# Designing a minibinder for an Agenet domain-containing protein

The target is an Agenet domain-containing protein from Brassiceae.

Target sequence: MSQTYLPFKDGQTVEVRSFEHGFRGAWFRCKIVRIYKVEGKLYYSLKYLDYENEEIHEQQVFQRFEDEEKEFLMVRPSYPSVHKIKADQELARGSWKVGDFVDWHKDDCYWSGTVSAIKNNGALKVELYPPPRGEGDTCNALSKDLRPSLEWSLEDGWTSPSTDGRQGNVLARET

Starting binder: MSTQAYAIRQKDNLLLVLFIYENGELEILDIFVRNLNKSSSFKSLSAPDDKPLTREELQKYFTEEEVDEIYKKVEKAVR

All structures and outcomes here are computed predictions, untested by experiment.

## Step 1: D30->T

Q: Binder D30, on strand 3, forms a salt bridge with target K37. Hypothetically, would D30->T make predicted binding worse or better?

A: Much worse. The binder has no reliable placement, probably because neutral threonine cannot supply the charge pairing. The start remains the running best.

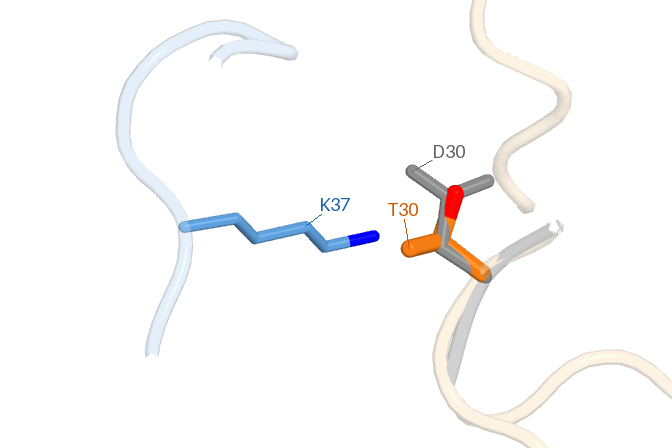
D30->T near target K37, overlaid on the earlier pose, with the old side chain gray, the new one orange and target residues blue. Throughout, dashed lines are the polar contacts of just the one model drawn; a bond that most other predictions lack is treated as absent in the text.

## Step 2: L18->E

Q: Binder L18, on strand 2, rests against target L42. Could you tell me whether L18->E improves predicted affinity?

A: No, it drops sharply, and the binder's position becomes uncertain. A charge likely suits this hydrophobic contact poorly, so L18 stays.

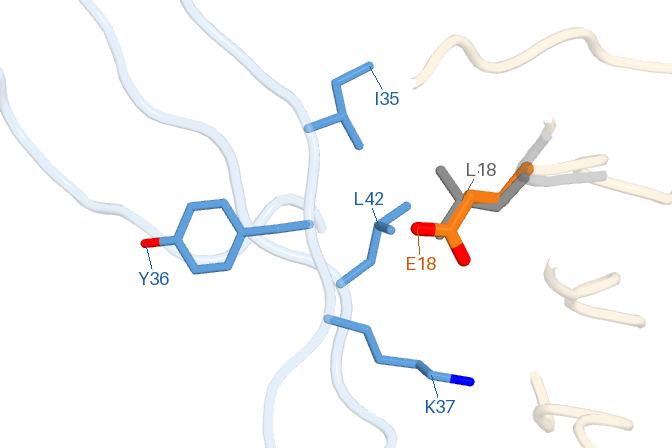
L18->E near target I35, Y36, K37 and L42.

## Step 3: K73->L

Q: Binder K73, on helix 2, has no lasting target contact. Good or bad for predicted binding: K73->L?

A: Good, and the change is kept. L73 only grazes target S2 and T4, but binder A7 and R9 gain hydrogen bonds to target Y5 and S2, and binder Y6 meets target T4. Leucine may help the target's N-terminal tail settle along strand 1.

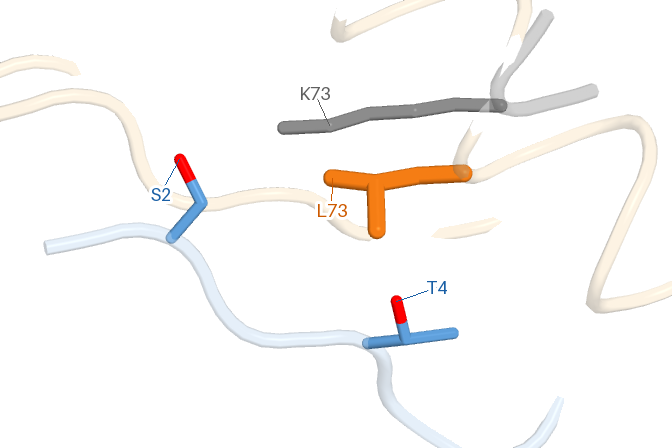
K73->L near target S2 and T4.

## Step 4: Y6->A

Q: Binder Y6, on strand 1, lies against target T4 and P7. Would Y6->A make modelled binding worse or better?

A: Worse, so Y6 stays. Alanine only brushes target T4 through P7, and is probably too small to support the tail.

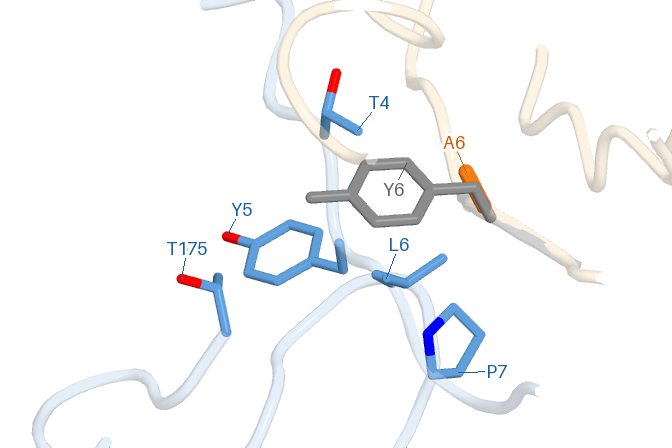
Y6->A near target T4, Y5, L6 and P7.

## Step 5: L29->D and F42->A

Q: Binder L29, on strand 3, skims target K37, while binder F42, in a loop, contacts target F62 and L154. Does pairing L29->D with F42->A improve predicted affinity?

A: No, it falls steeply, with no dependable binding arrangement. Both changes remove hydrophobic bulk, but this step cannot separate their effects. Neither is kept.

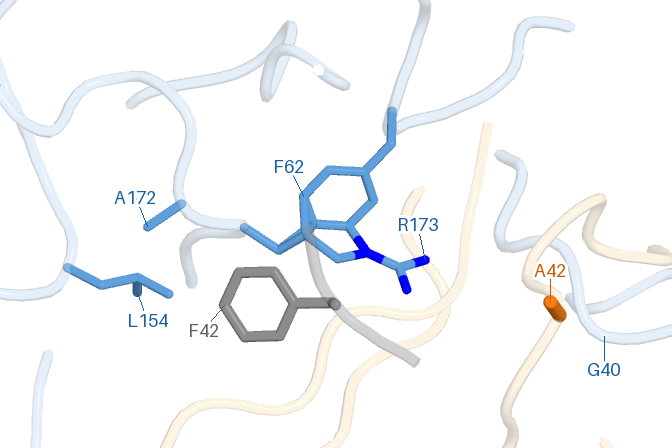
F42->A near target F62 and L154, overlaid on the earlier pose.

## Step 6: Q4->W and P48->E

Q: Binder Q4, on strand 1, touches target K9, and binder loop residue P48 has no regular partner. Good or bad for predicted binding: Q4->W with P48->E?

A: Good, and both join the running best. W4 still lies against target K9, E48 makes a backbone hydrogen bond with target K37, and binder D49 now reaches target V38 and E39. Binder Y6 and A7 lose some tail contacts. A broader surface for the lysine or a better seated loop could explain the gain.

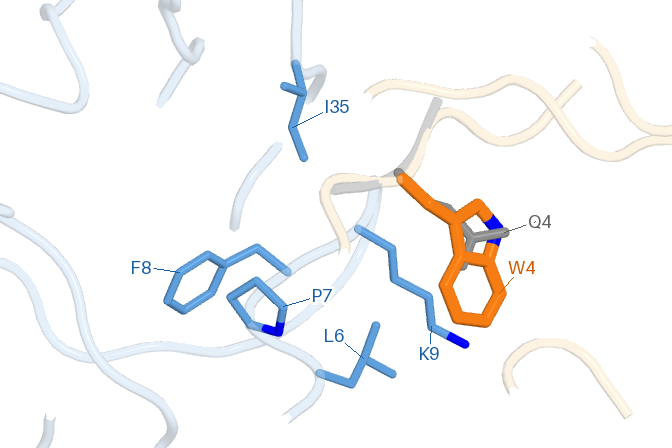
Q4->W near target P7, F8 and K9.

## Step 7: L16->I and S44->P

Q: Binder L16, on strand 2, contacts target F62, and binder loop residue S44 contacts target G40. Would L16->I with S44->P make expected binding worse or better?

A: Neither, and the running best stands. Both contacts survive, and I16 also reaches target L6. The pair seems to preserve the fit without improving it.

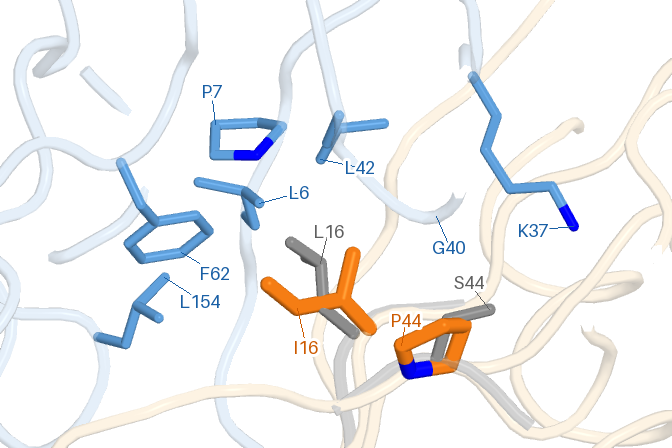
L16->I and S44->P near target L6, G40 and F62.

## Step 8: M1->G

Q: The binder's M1 lightly touches target D10. Can you say whether M1->G improves predicted affinity?

A: Yes, it improves, and G1 is kept. Glycine also just skims target D10, while binder A7 regains its backbone hydrogen bond with target Y5. The local contacts do not explain the gain.

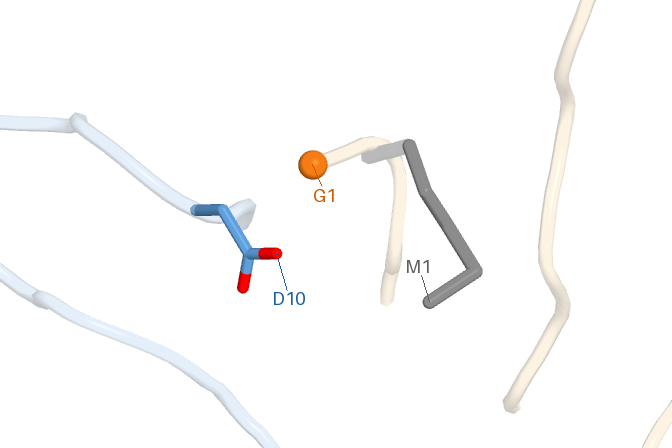
M1->G near target D10.

## Step 9: A5->S and F32->K

Q: Binder A5, on strand 1, pairs its backbone with target F8. Binder F32, on strand 3, sits against target K37, K41 and L42. Good or bad for predicted binding: A5->S with F32->K?

A: Very bad. No trustworthy complex emerges, and both are dropped. A lysine among target lysines may be repelled, though the polar serine could also be responsible.

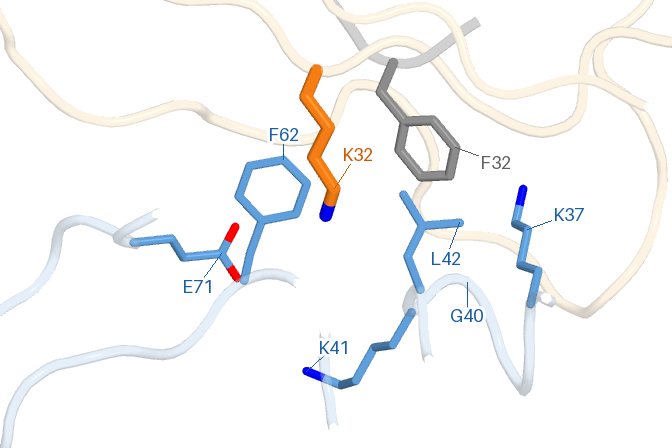
F32->K near target K37, K41 and L42.

## Step 10: A5->T

Q: Binder A5 shares a backbone hydrogen bond with target F8. Would A5->T make predicted binding worse or better?

A: Much worse, with no reliable placement, so A5 stays. Threonine could make the same backbone bond, which suggests its side chain is too large or polar beside target F8, I35 and L42. Serine may have met a similar problem.

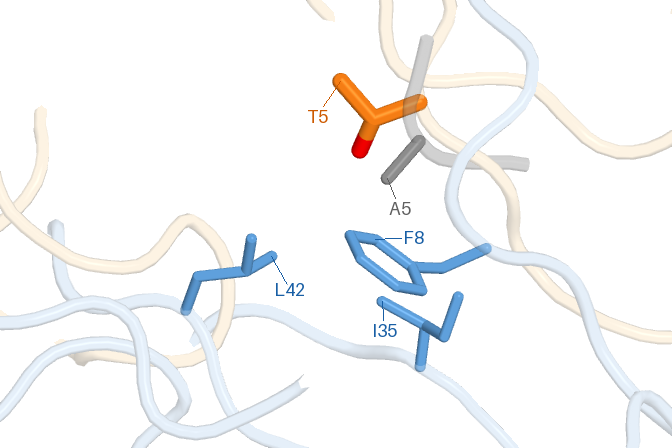
A5->T near target F8, I35 and L42, overlaid on the earlier pose.

## Step 11: L14->D

Q: Binder L14, on strand 2, leans on target L154 and E155. Does L14->D improve predicted affinity?

A: No, it drops, and L14 stays. Aspartate sits close to target E155, probably trading hydrophobic contact for repulsion between negative charges.

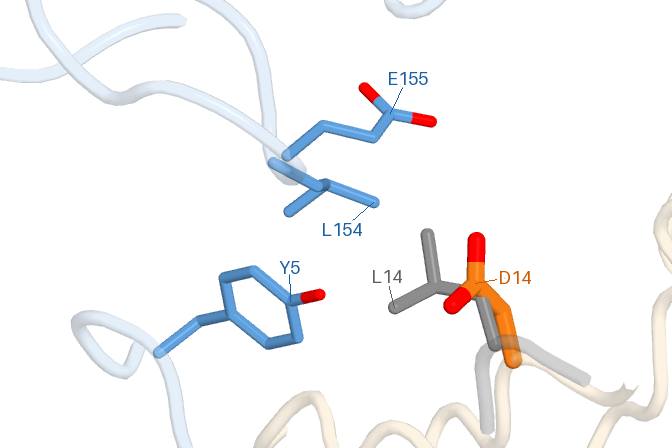
L14->D near target Y5, L154 and E155.

## Step 12: L16->R and L18->F

Q: Binder L16 and L18 meet target F62 and L42, respectively. Good or bad for predicted binding: L16->R with L18->F?

A: Very bad. The binder's position is uncertain, and neither is kept. Arginine may bury a charge, or phenylalanine may crowd the patch, but neither effect is isolated.

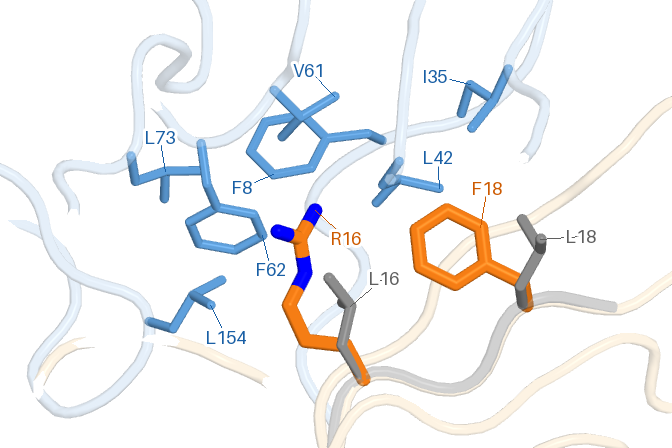
L16->R and L18->F near target L42 and F62, overlaid on the earlier pose.

## Step 13: L29->D

Q: Binder L29 makes only glancing contact with target K37. Would L29->D alone make modelled binding worse or better?

A: Much worse, with no dependable arrangement, so L29 stays. So slight a contact does not explain this, and the leucine may instead support the binder's own fold. This change could account for step 5, leaving the effect of F42->A unknown.

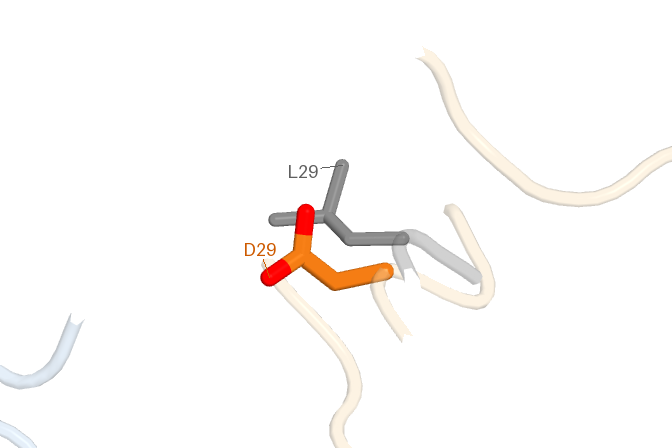
L29->D, overlaid on the earlier pose, with no target residue close enough to draw.

## Step 14: Y6->F

Q: Binder Y6 now rests on target T4 and L6. Could you tell me whether Y6->F improves predicted affinity?

A: No, it holds about steady, and Y6 stays. F6 contacts target T4, Y5 and P7. Elsewhere, binder A7 gains contact with target Y5, and binder F32 loses target K41. Given the loss with alanine, the ring seems to matter more than the hydroxyl.

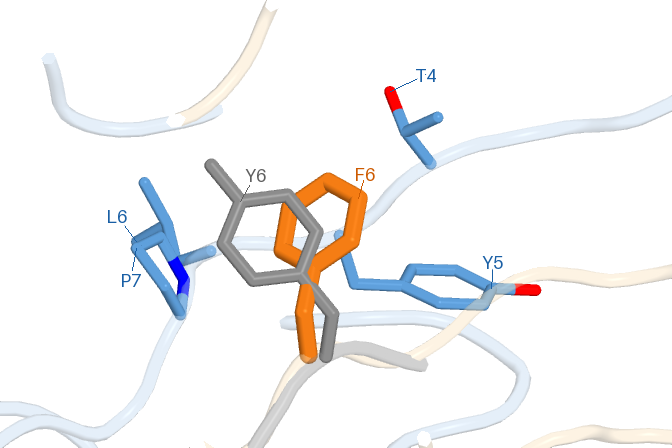
Y6->F near target T4, Y5, L6 and P7.

## Step 15: T3->Y

Q: Binder T3, on strand 1, makes backbone hydrogen bonds with target D10 and touches target I35. Good or bad for predicted binding: T3->Y?

A: Bad, so T3 stays. Tyrosine retains those interactions, and binder A7 and F32 even gain contacts with target Y5 and G40. The contacts leave the loss unexplained.

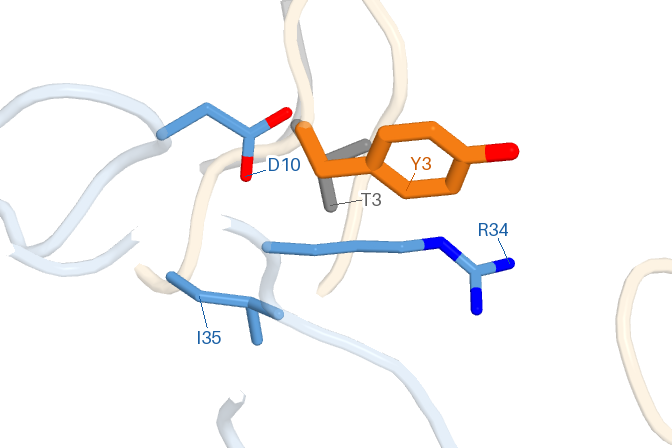
T3->Y near target D10, R34 and I35.

## Step 16: L18->D

Q: Binder L18 still lies against target L42. Would L18->D make expected binding worse or better?

A: Much worse, with no convincing complex, and L18 stays. As with glutamate, the likely cost is a charge against a hydrophobic surface.

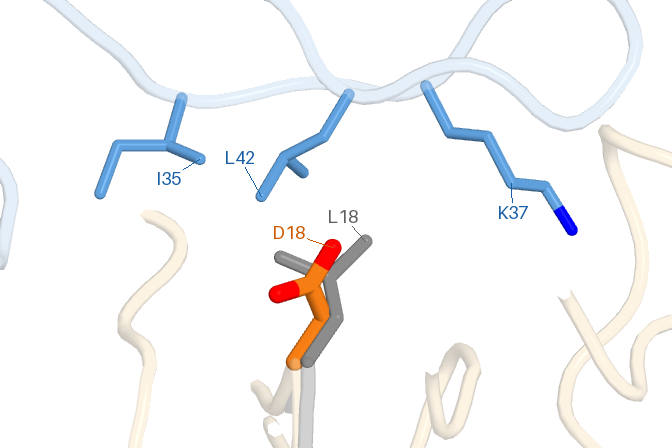
L18->D near target I35, K37 and L42, overlaid on the earlier pose.

## Step 17: R34->Y and F42->W

Q: Binder R34, on strand 3, forms a salt bridge with target E155, and binder F42 contacts target F62 and L154. Does combining R34->Y with F42->W improve predicted affinity?

A: Yes, it improves, and both are kept. Y34 gives up the bridge and brushes target K70. W42 retains the hydrophobic contacts and adds a backbone hydrogen bond with target E71. The tail shifts too: binder Y6 and I8 engage target Q3 and M1, while contacts to target T4 and Y5 are lost. The larger ring may fill its site better, but neither change is tested alone.

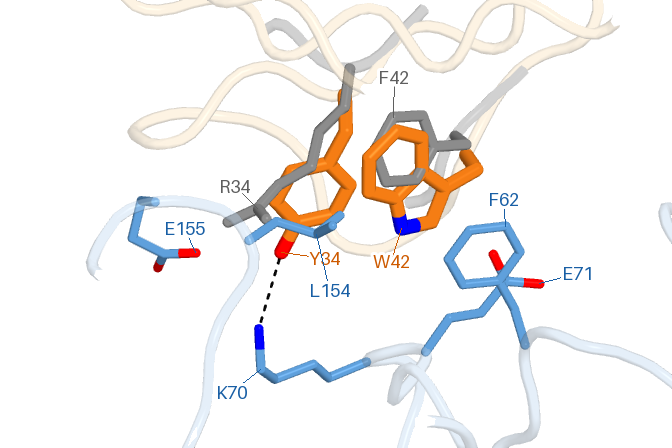
R34->Y and F42->W near target F62, K70, E71, L154 and E155.

## Step 18: A7->L and K76->E

Q: Binder A7 touches target L154, while binder K76, on helix 2, has no consistent partner. Good or bad for predicted binding: A7->L with K76->E?

A: Neither good nor bad, so the running best stands. L7 reaches target L6, W152, L154 and L171, and E76 stays unengaged. Binder R9 gains a salt bridge with target E155, but contacts to target M1 and Q3 are lost. Gains and losses may cancel.

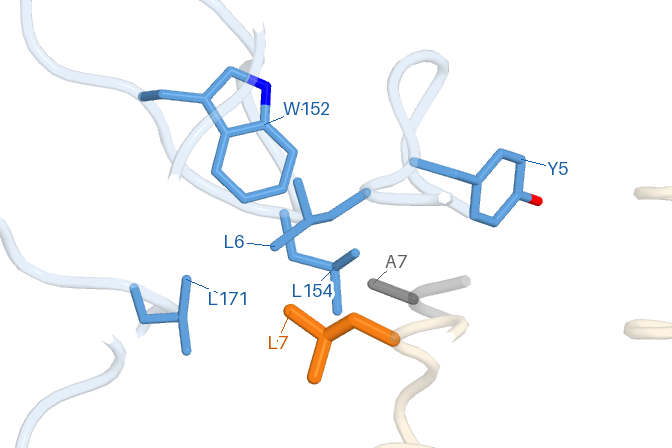
A7->L near target L6, W152, L154 and L171.

## The final design

The overall best comes from step 17 and carries M1->G, Q4->W, R34->Y, F42->W, P48->E and K73->L. It is predicted to bind far better than the start, with a confidently modelled interface.

Final binder: GSTWAYAIRQKDNLLLVLFIYENGELEILDIFVYNLNKSSSWKSLSAEDDKPLTREELQKYFTEEEVDEIYKLVEKAVR

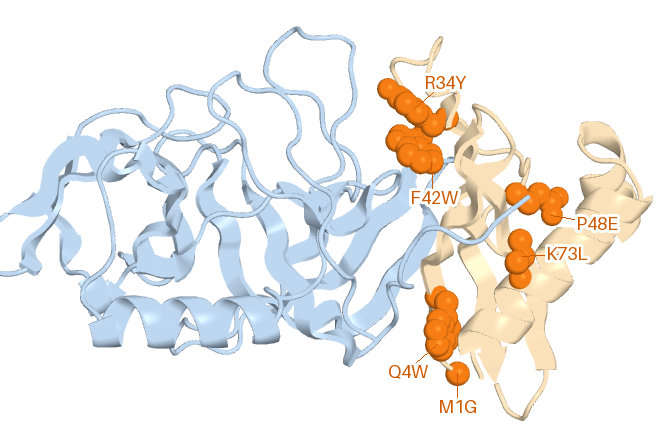
The final complex, with the target pale blue, the binder pale orange and side chains that differ from the start as orange spheres.

## What this target wants

The predictions favor a binder strand that pairs its backbone with the target's N-terminal stretch, at S2, F8 and D10. On that strand, they prefer threonine to tyrosine at position 3, a small alanine at 5 and an aromatic ring at 6. Leucine at binder 73 suits the tail, where helix 2 ends up against target M1.

They also favor hydrophobic side chains at binder 14, 16 and 18, facing target L154, F62 and L42, and an acid at binder 30 for target K37. The best design has aromatics at binder 32, beside target L42, and 42, beside target F62 and L154, though neither is tested alone. Likewise, binder W4, Y34, W42 and E48 are supported only as members of pairs.

The predictions argue against acids at binder 14, 18 and 29, threonine at 5, alanine at 6 and giving up the K37 salt bridge. Extra contacts alone do not ensure better predicted binding.